Designing a minibinder against an alphaproteobacterial polyketide cyclase

The target is a polyketide cyclase / dehydrase and lipid transport protein from Alphaproteobacteria, possibly a single domain of it.

Target sequence: MEVYEQRVISGNIEGVWRIATDVNSWPEWDPHEEAGEIFGPFKEGTHAYSKPRGGPGANWTLTEVTENQSWSLINPMRIGTLKVENRYTSLPDSQVLCEKTMQVSGWVLVSLFKLHFEAETRKDMQATWVALEERLTNQKAKSVGLVSEVDVN

Starting binder: SRLDTFKKIFKRVKKSDDPNDVILLALYIVSALGDKYKKEFKKVREKNNDDKKEIVKYLRKILKEQ

The predicted pose of the binder on its target:
């Protein structure tokens, strides 16, 4: 089973990459992440932990990292396997195409996604990119003194 | 049958010492049974802070109703 979402956001690809791959800071800006922790450098083979709001925590491993382009992870579970790819493409006019592909395998996990998780997961992916765009915009405005840190989520 | 599958999954819930397995396998059963059971299970989780004994108790109750 595959879940695919995309969004074009305003920003530069290096800024998007920096925010998206800073796992430890995810709870500061991503409305759907309660915890994030990476146990080493952001490279293939590094283990990480994250906990989505309202869901169980997940331990996952980076399986591919191409700086400013893509990163992928695997979460092997007893009920199936989750593989996720994130891809970023620079567009004209200071825009970035963000793509996320989620590959779900194992009949129990696939059934659970179809019955329970899929619709909320698609919504959360879109909300995450909106929040990422806002954090990037606020970091730029803060560097030039346009907004206070209190107004930033 | 679908009920036989649920009984096998329920056995796995009872034997599992992994809280994530308990929650995800229970979610599979209640989601397959329908929105009524999903909503009830959400209340069971919130009231009991995801306690395994309470999850097992709820699953046993609803499987007997099938």
């Amino acid at each position: 089973m595959e879940v695919y979402e995309q969004r074009v956001i305003s920003g530069n690809i290096e800024g998007v990459w920096r925010i998206a791959t800073d796992v430890n800071s995810w709870p500061e800006w991503d409305p759907h992440e309660e915890a994030g922790e990476i146990f080493g450098p952001f490279k293939e083979g590094t283990h990480a932990y994250s906990k989505p709001r309202g869901g169980p925590g997940a331990n996952w491993t980076l399986t591919e990292v191409t700086e400013n382009q893509s990163w992928s992870l695997i979460n092997p579970m007893r009920i199936g396997t989750l593989k996720v790819e994130n891809r970023y493409t620079s567009l004209p006019d200071s825009q970035v195409l963000c793509e996320k592909t989620m590959q779900v395998s194992g009949w129990v996990l696939v059934s659970l996604f179809k019955l329970h998780f899929e619709a909320e997961t698609r919504k959360d992916m879109q909300a995450t990119w909106v929040a990422l765009e806002e954090r990037l915009t606020n970091q730029k405005a803060k560097s030039v003194g346009l907004v206070s840190e209190v107004d930033v989520n | 049958s679908r009920l036989d599958t649920f009984k096998k999954i329920f056995k796995r819930v009872k034997k599992s010492d992994d809280p994530n397995d308990v929650i995800l396998l229970a979610l599979y059963i209640v989601s397959a049974l329908g929105d009524k059971y999903k909503k009830e299970f959400k209340k069971v989780r919130e009231k009991n802070n995801d306690d395994k004994k309470e999850i097992v108790k709820y699953l046993r109750k609803i499987l007997k109703e099938q």

None of these binders has been made or tested, and all structures and binding effects are computed predictions.

Round 1. R12V, placed in the starting design, is predicted to shift binding unfavorably. The arginine, in the binder's first helix, only grazes target R78 and I79, yet with valine the complex cannot be modelled reliably. Such light contact does not explain the setback, and the starting design remains the incumbent.

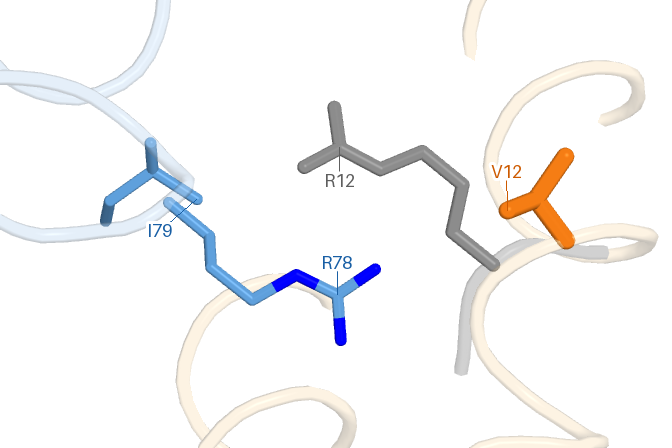
R12V laid onto the earlier pose near target R78 and I79, with the old side chain gray, the new one orange and target residues blue. Here and below, any dashes link polar atoms that lie close in one sampled model; the text counts only contacts that most of the models share.

Round 2. The predicted effect of D21N is weaker binding. Binder D21, in the second helix, rests against target R78 and forms a salt bridge with it. Asparagine keeps the size but drops the charge, and no dependable pose emerges, which suggests that the charge pairing helps locate the binder. D21 stays.

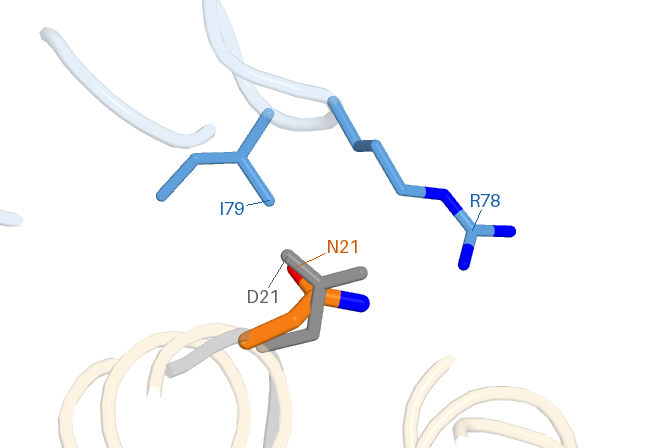
D21N laid onto the earlier pose beside target R78 and I79.

Round 3. In the predictions, N20A appears to boost binding greatly. The asparagine, early in the second helix, touches target P56 and hydrogen-bonds to the G57 backbone. Alanine gives up that bond but lies against P56 and A58, and the binder shifts. Binder I9 reaches target W107 and binder R12 hydrogen-bonds with target R78, while binder L27 leaves target H116. A small, helix-favoring residue probably lets the binder seat better against this loop. The variant becomes the incumbent.

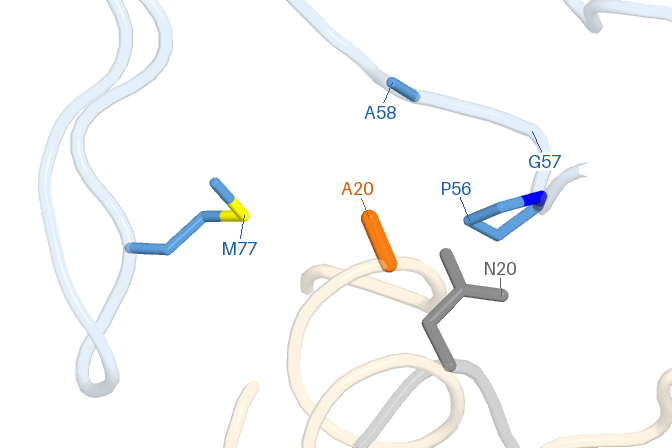
N20A with target P56, G57, A58 and M77.

Round 4. L24M/Y28V, introduced into the incumbent, shifts predicted binding sharply for the worse. Both positions lie in the second helix, where L24 nestles among target P56, M77, I79, L112 and F117, and Y28 covers target W107, V108, S111 and L112. The variant has no trustworthy pose and is dropped. Either a more flexible chain at 24 or the missing ring at 28 could be responsible.

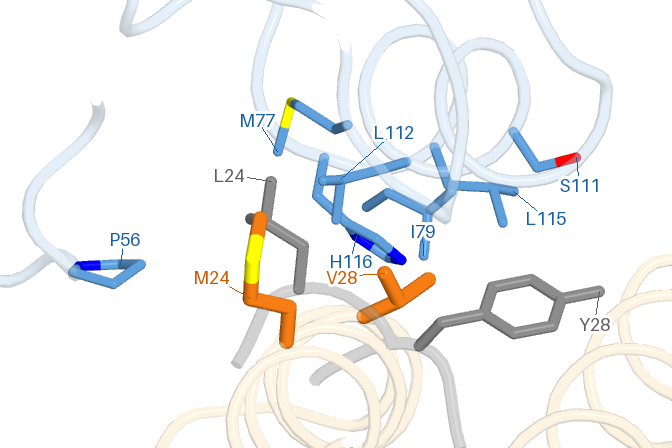
L24M/Y28V among target P56, M77, I79, S111, L112, L115 and H116.

Round 5. The expected effect of S16N/L24Y is much weaker binding. Binder S16, in the loop after the first helix, touches target R78, and binder L24 occupies the nonpolar patch around target M77 and F117. With both replaced, the binder's placement is uncertain. Tyrosine may be too bulky and polar for that patch, although S16N could contribute. Neither is kept.

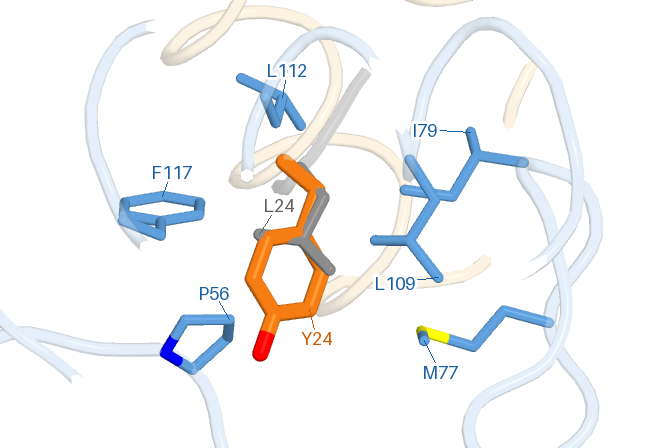
L24Y among target P56, M77, I79, L109, L112 and F117.

Round 6. By computation, D18N/L24I appears to compromise binding severely. Binder D18, a loop residue, merely brushes target G57, A58, N59, N75 and M77, whereas L24 is central to the interface. Again no reliable complex results, and the incumbent stands. Isoleucine branches closer to the backbone than leucine and may fit the patch poorly, but its effect cannot be separated from that of D18N.

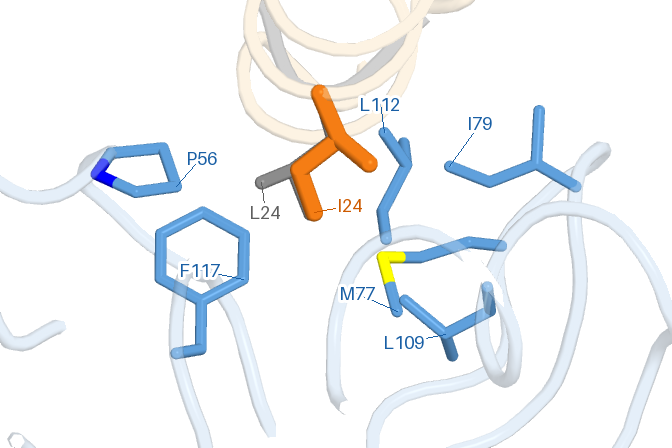
L24I among target P56, M77, I79, L109, L112 and F117.

Round 7. I9L/L27Q, placed in the incumbent, is predicted to shift binding favorably. Position 9, in the first helix, actually loosens its contact with target W107. Position 27, in the second, goes from skimming target L112 and F117 to resting on L112 and H116. Binder Y28 picks up target L115 and binder K38 hydrogen-bonds to target H116, while binder R12 loses its hydrogen bonds with target R78 and binder S16 its contact there. Glutamine may suit the partly polar surface by the histidine, but the credit belongs to the pair, and both are carried forward.

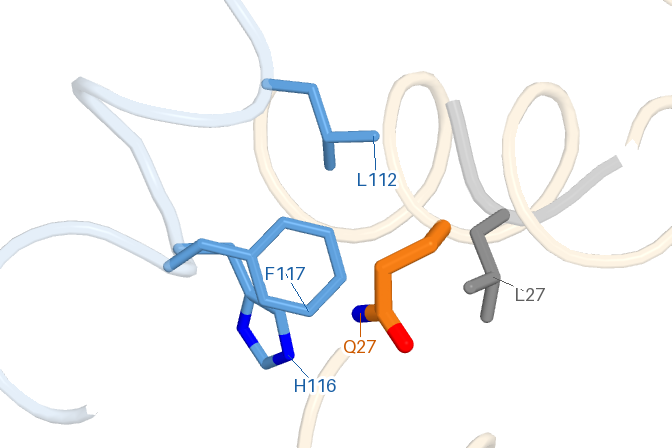
L27Q beside target L112, H116 and F117.

Round 8. The computed effect of R12L is far weaker binding. Binder R12 is once more only in light contact with target R78 and I79, and leucine, like valine, leaves the pose unresolved. The contacts give no clear reason, though arginine's reach or charge may matter. R12 is retained.

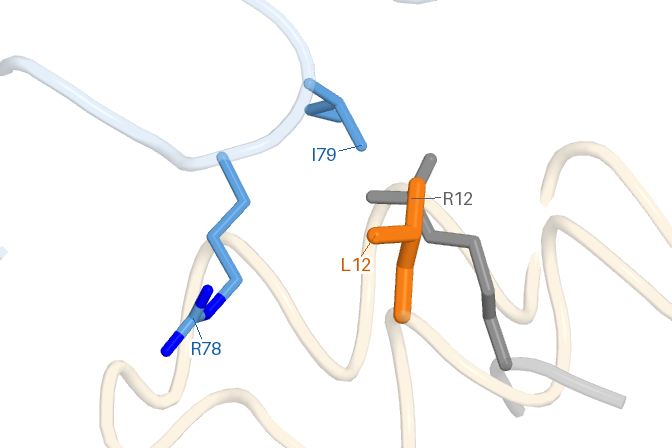
R12L near target R78 and I79.

Round 9. In the models, L9F/K38A appears to compromise binding heavily. Phenylalanine engages target W107 and V108 more fully than leucine does, but binder T5 loses W107 and binder Y28 loses both. In the third helix, alanine forfeits the lysine's hydrogen bonds to target H116 and the L115 backbone. The ring may displace its neighbors, the lysine may be missed, or both. The pair is discarded.

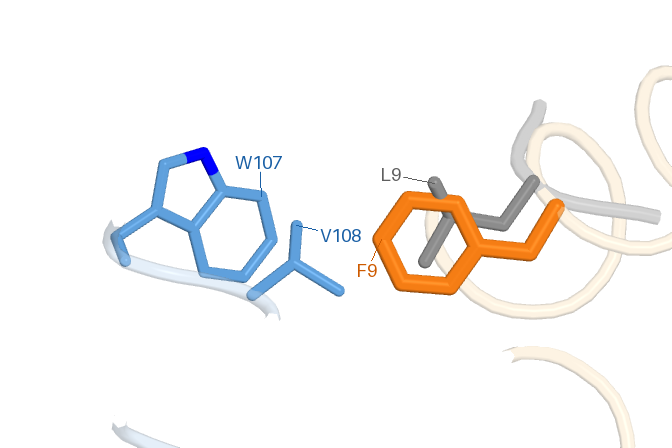
L9F against target W107 and V108.

Round 10. S31L, added to the incumbent, shifts computed binding strongly in the unfavorable direction. The serine, late in the second helix, sits against target L115, whereas leucine meets H116. Binder T5, L24 and Y28 lose contact with target W107, L112 and L115, respectively. The larger side chain plausibly wedges the surfaces apart, and serine stays.

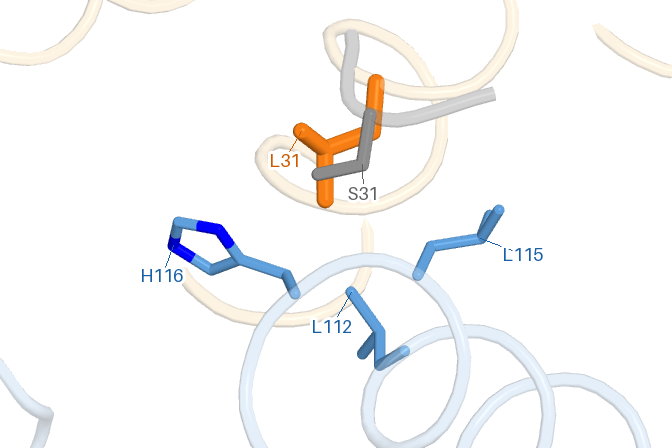
S31L with target L112, L115 and H116.

Round 11. The expected effect of D18M is stronger binding. The loop aspartate has no stable contact in the incumbent, while methionine lies against target M77 and R78. Its flexible, nonpolar chain probably suits the target's methionine and the aliphatic stem of the arginine. The pose moves, bringing binder K8 onto target W107 and binder L9 onto W107 and V108. Binder T5 leaves W107, and binder L24 leaves target I79 and L112. This variant is the new incumbent.

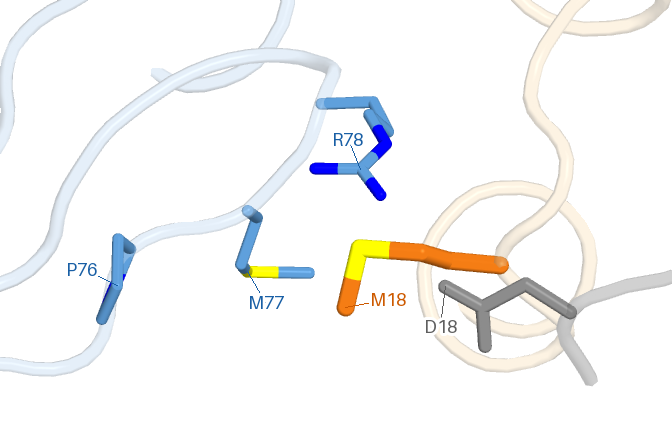
D18M beside target P76, M77 and R78.

Round 12. According to the predictions, R12W/L25A appears to impair binding greatly. Binder R12 now lies on target W107 and V108 and hydrogen-bonds to the R78 backbone. Tryptophan keeps the packing and adds target I79, but loses the bond. Position 25 only grazes target L112 with either residue. As the pose shifts, binder D21 gains a salt bridge to target R78, but D17 loses its own, and S16 and M18 leave target R78 and M77, respectively. Disturbance of this binder loop may explain the result, though neither replacement is isolated. Both are dropped.

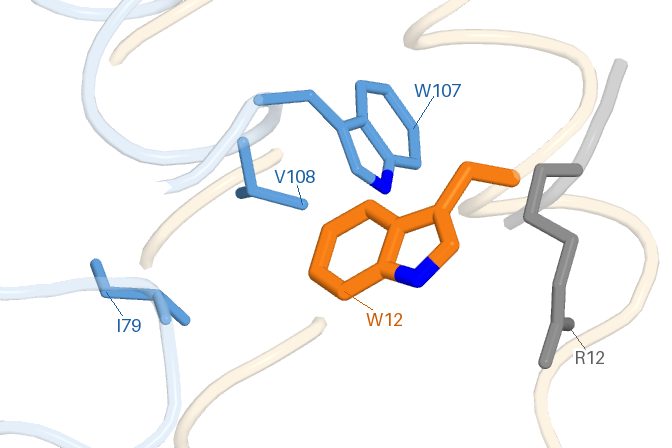
R12W with target I79, W107 and V108, the old binder laid onto the new pose.

Round 13. Y28V, placed alone in the incumbent, is predicted to shift binding very unfavorably. The tyrosine now spans target L112, L115 and H116, and with valine no credible pose is found. Valine is nonpolar but probably too short to cover this surface. The replacement may therefore also account for round 4, although the incumbent has changed since. Y28 remains.

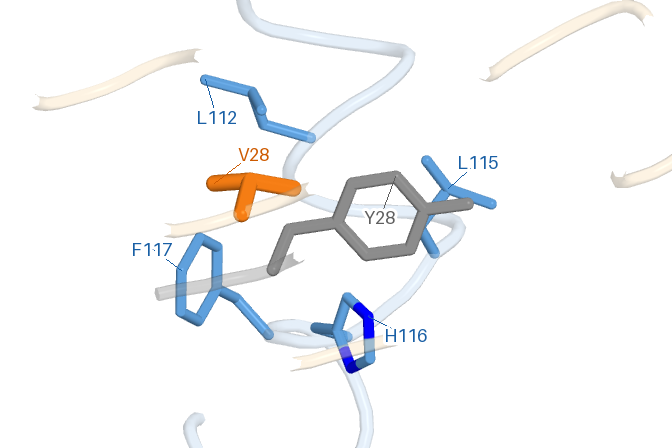
Y28V near target L112, L115, H116 and F117.

Round 14. The predicted effect of R45D is much weaker binding. Binder R45, in the third helix, lies close to the like charge of target K51, but it also hydrogen-bonds to the backbone of target G54 and G55. Aspartate would remove the repulsion, yet the complex becomes ill defined. The backbone bonds, which a short acidic side chain cannot reproduce, seem to outweigh the charge penalty. R45 is kept.

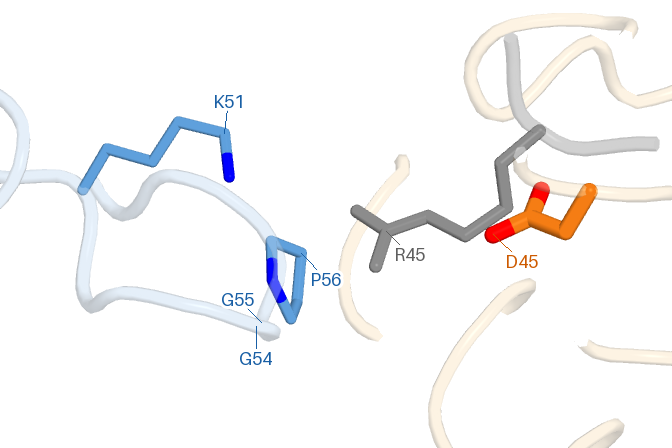
R45D near target K51, G54, G55 and P56.

Round 15. By computation, Y28N appears to undermine binding severely. Asparagine replaces the ring that covers target L112, L115 and H116, and the binder finds no convincing placement. A small polar residue thus fares like a small nonpolar one, pointing to the value of tyrosine's broad surface. The incumbent is unchanged.

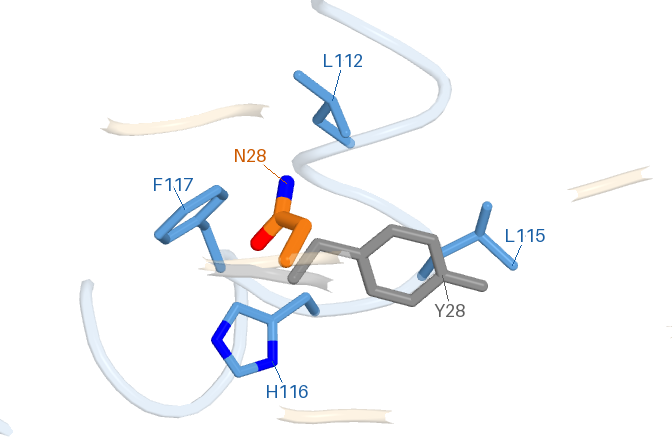
Y28N laid onto the earlier pose near target L112, L115, H116 and F117.

Round 16. L24M/L25M, introduced into the incumbent, shifts predicted binding far to the unfavorable side. Binder L24 contacts target P56, M77 and F117, while L25 only brushes target L112. The double variant cannot be positioned with confidence and is set aside. Position 24 is the likelier cause, given its central place, but position 25 could matter to the binder's own fold.

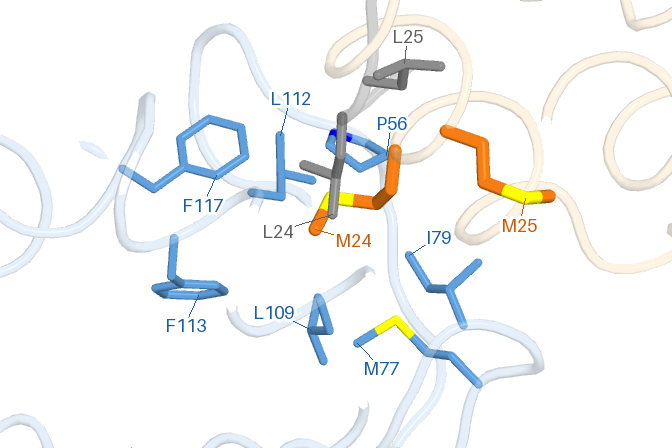
L24M/L25M among target P56, M77, I79, L112 and F117.

Round 17. The expected effect of A20I is far weaker binding. Isoleucine keeps alanine's contact with target P56 and adds M77, but the binder shifts. Binder T5 and L24 regain target W107 and I79, respectively, while K8 and R12 lose W107 and R12 also loses target V108. Since both asparagine and isoleucine do worse than alanine, this position seems to reward small size. A20 stays.

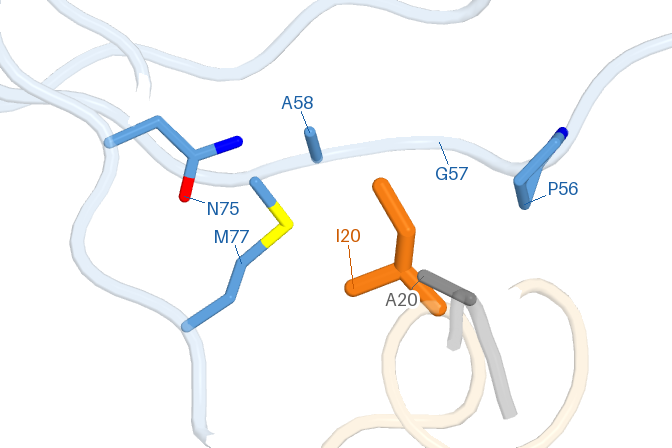
A20I with target P56, G57, A58, N75 and M77.

The best design is the incumbent from round 11, carrying I9L/D18M/N20A/L27Q. It has a confidently modelled interface and is predicted to bind far better than the starting design.

Final binder: SRLDTFKKLFKRVKKSDMPADVILLAQYIVSALGDKYKKEFKKVREKNNDDKKEIVKYLRKILKEQ

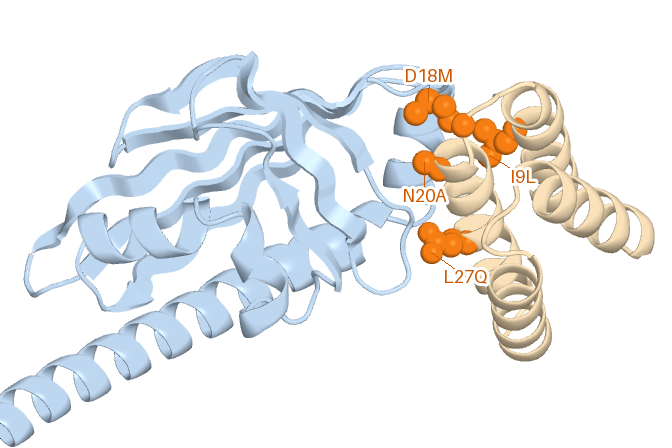
The final complex, with the target pale blue, the binder pale orange and side chains that differ from the start as orange spheres.

The predictions favor a binder whose second helix lies across the target's nonpolar surface. They favor a small alanine at 20 against target P56, leucine at 24 against target P56, M77 and F117, and a broad tyrosine at 28 over target L112, L115 and H116. The case for L24 rests on double replacements only. Glutamine at 27, favored together with leucine at 9, ends up touching target F117 and hydrogen-bonding to the G54 backbone.

Around this center, binder K8, L9 and R12 cover target W107, and methionine at 18 lies on target M77 and R78. Acidic residues suit the R78 loop, with binder D17 forming a salt bridge and D21 hydrogen-bonding to the backbone. Arginines at 12 and 45 bond to the target backbone at R78 and at G54 and G55, respectively.

The predictions disfavor added bulk at 20 or 31, smaller residues at 28, nonpolar substitutes for R12, neutralizing D21 and reversing the charge at 45. A replacement that adds local contact can still lower predicted affinity when it pulls the rest of the binder out of place.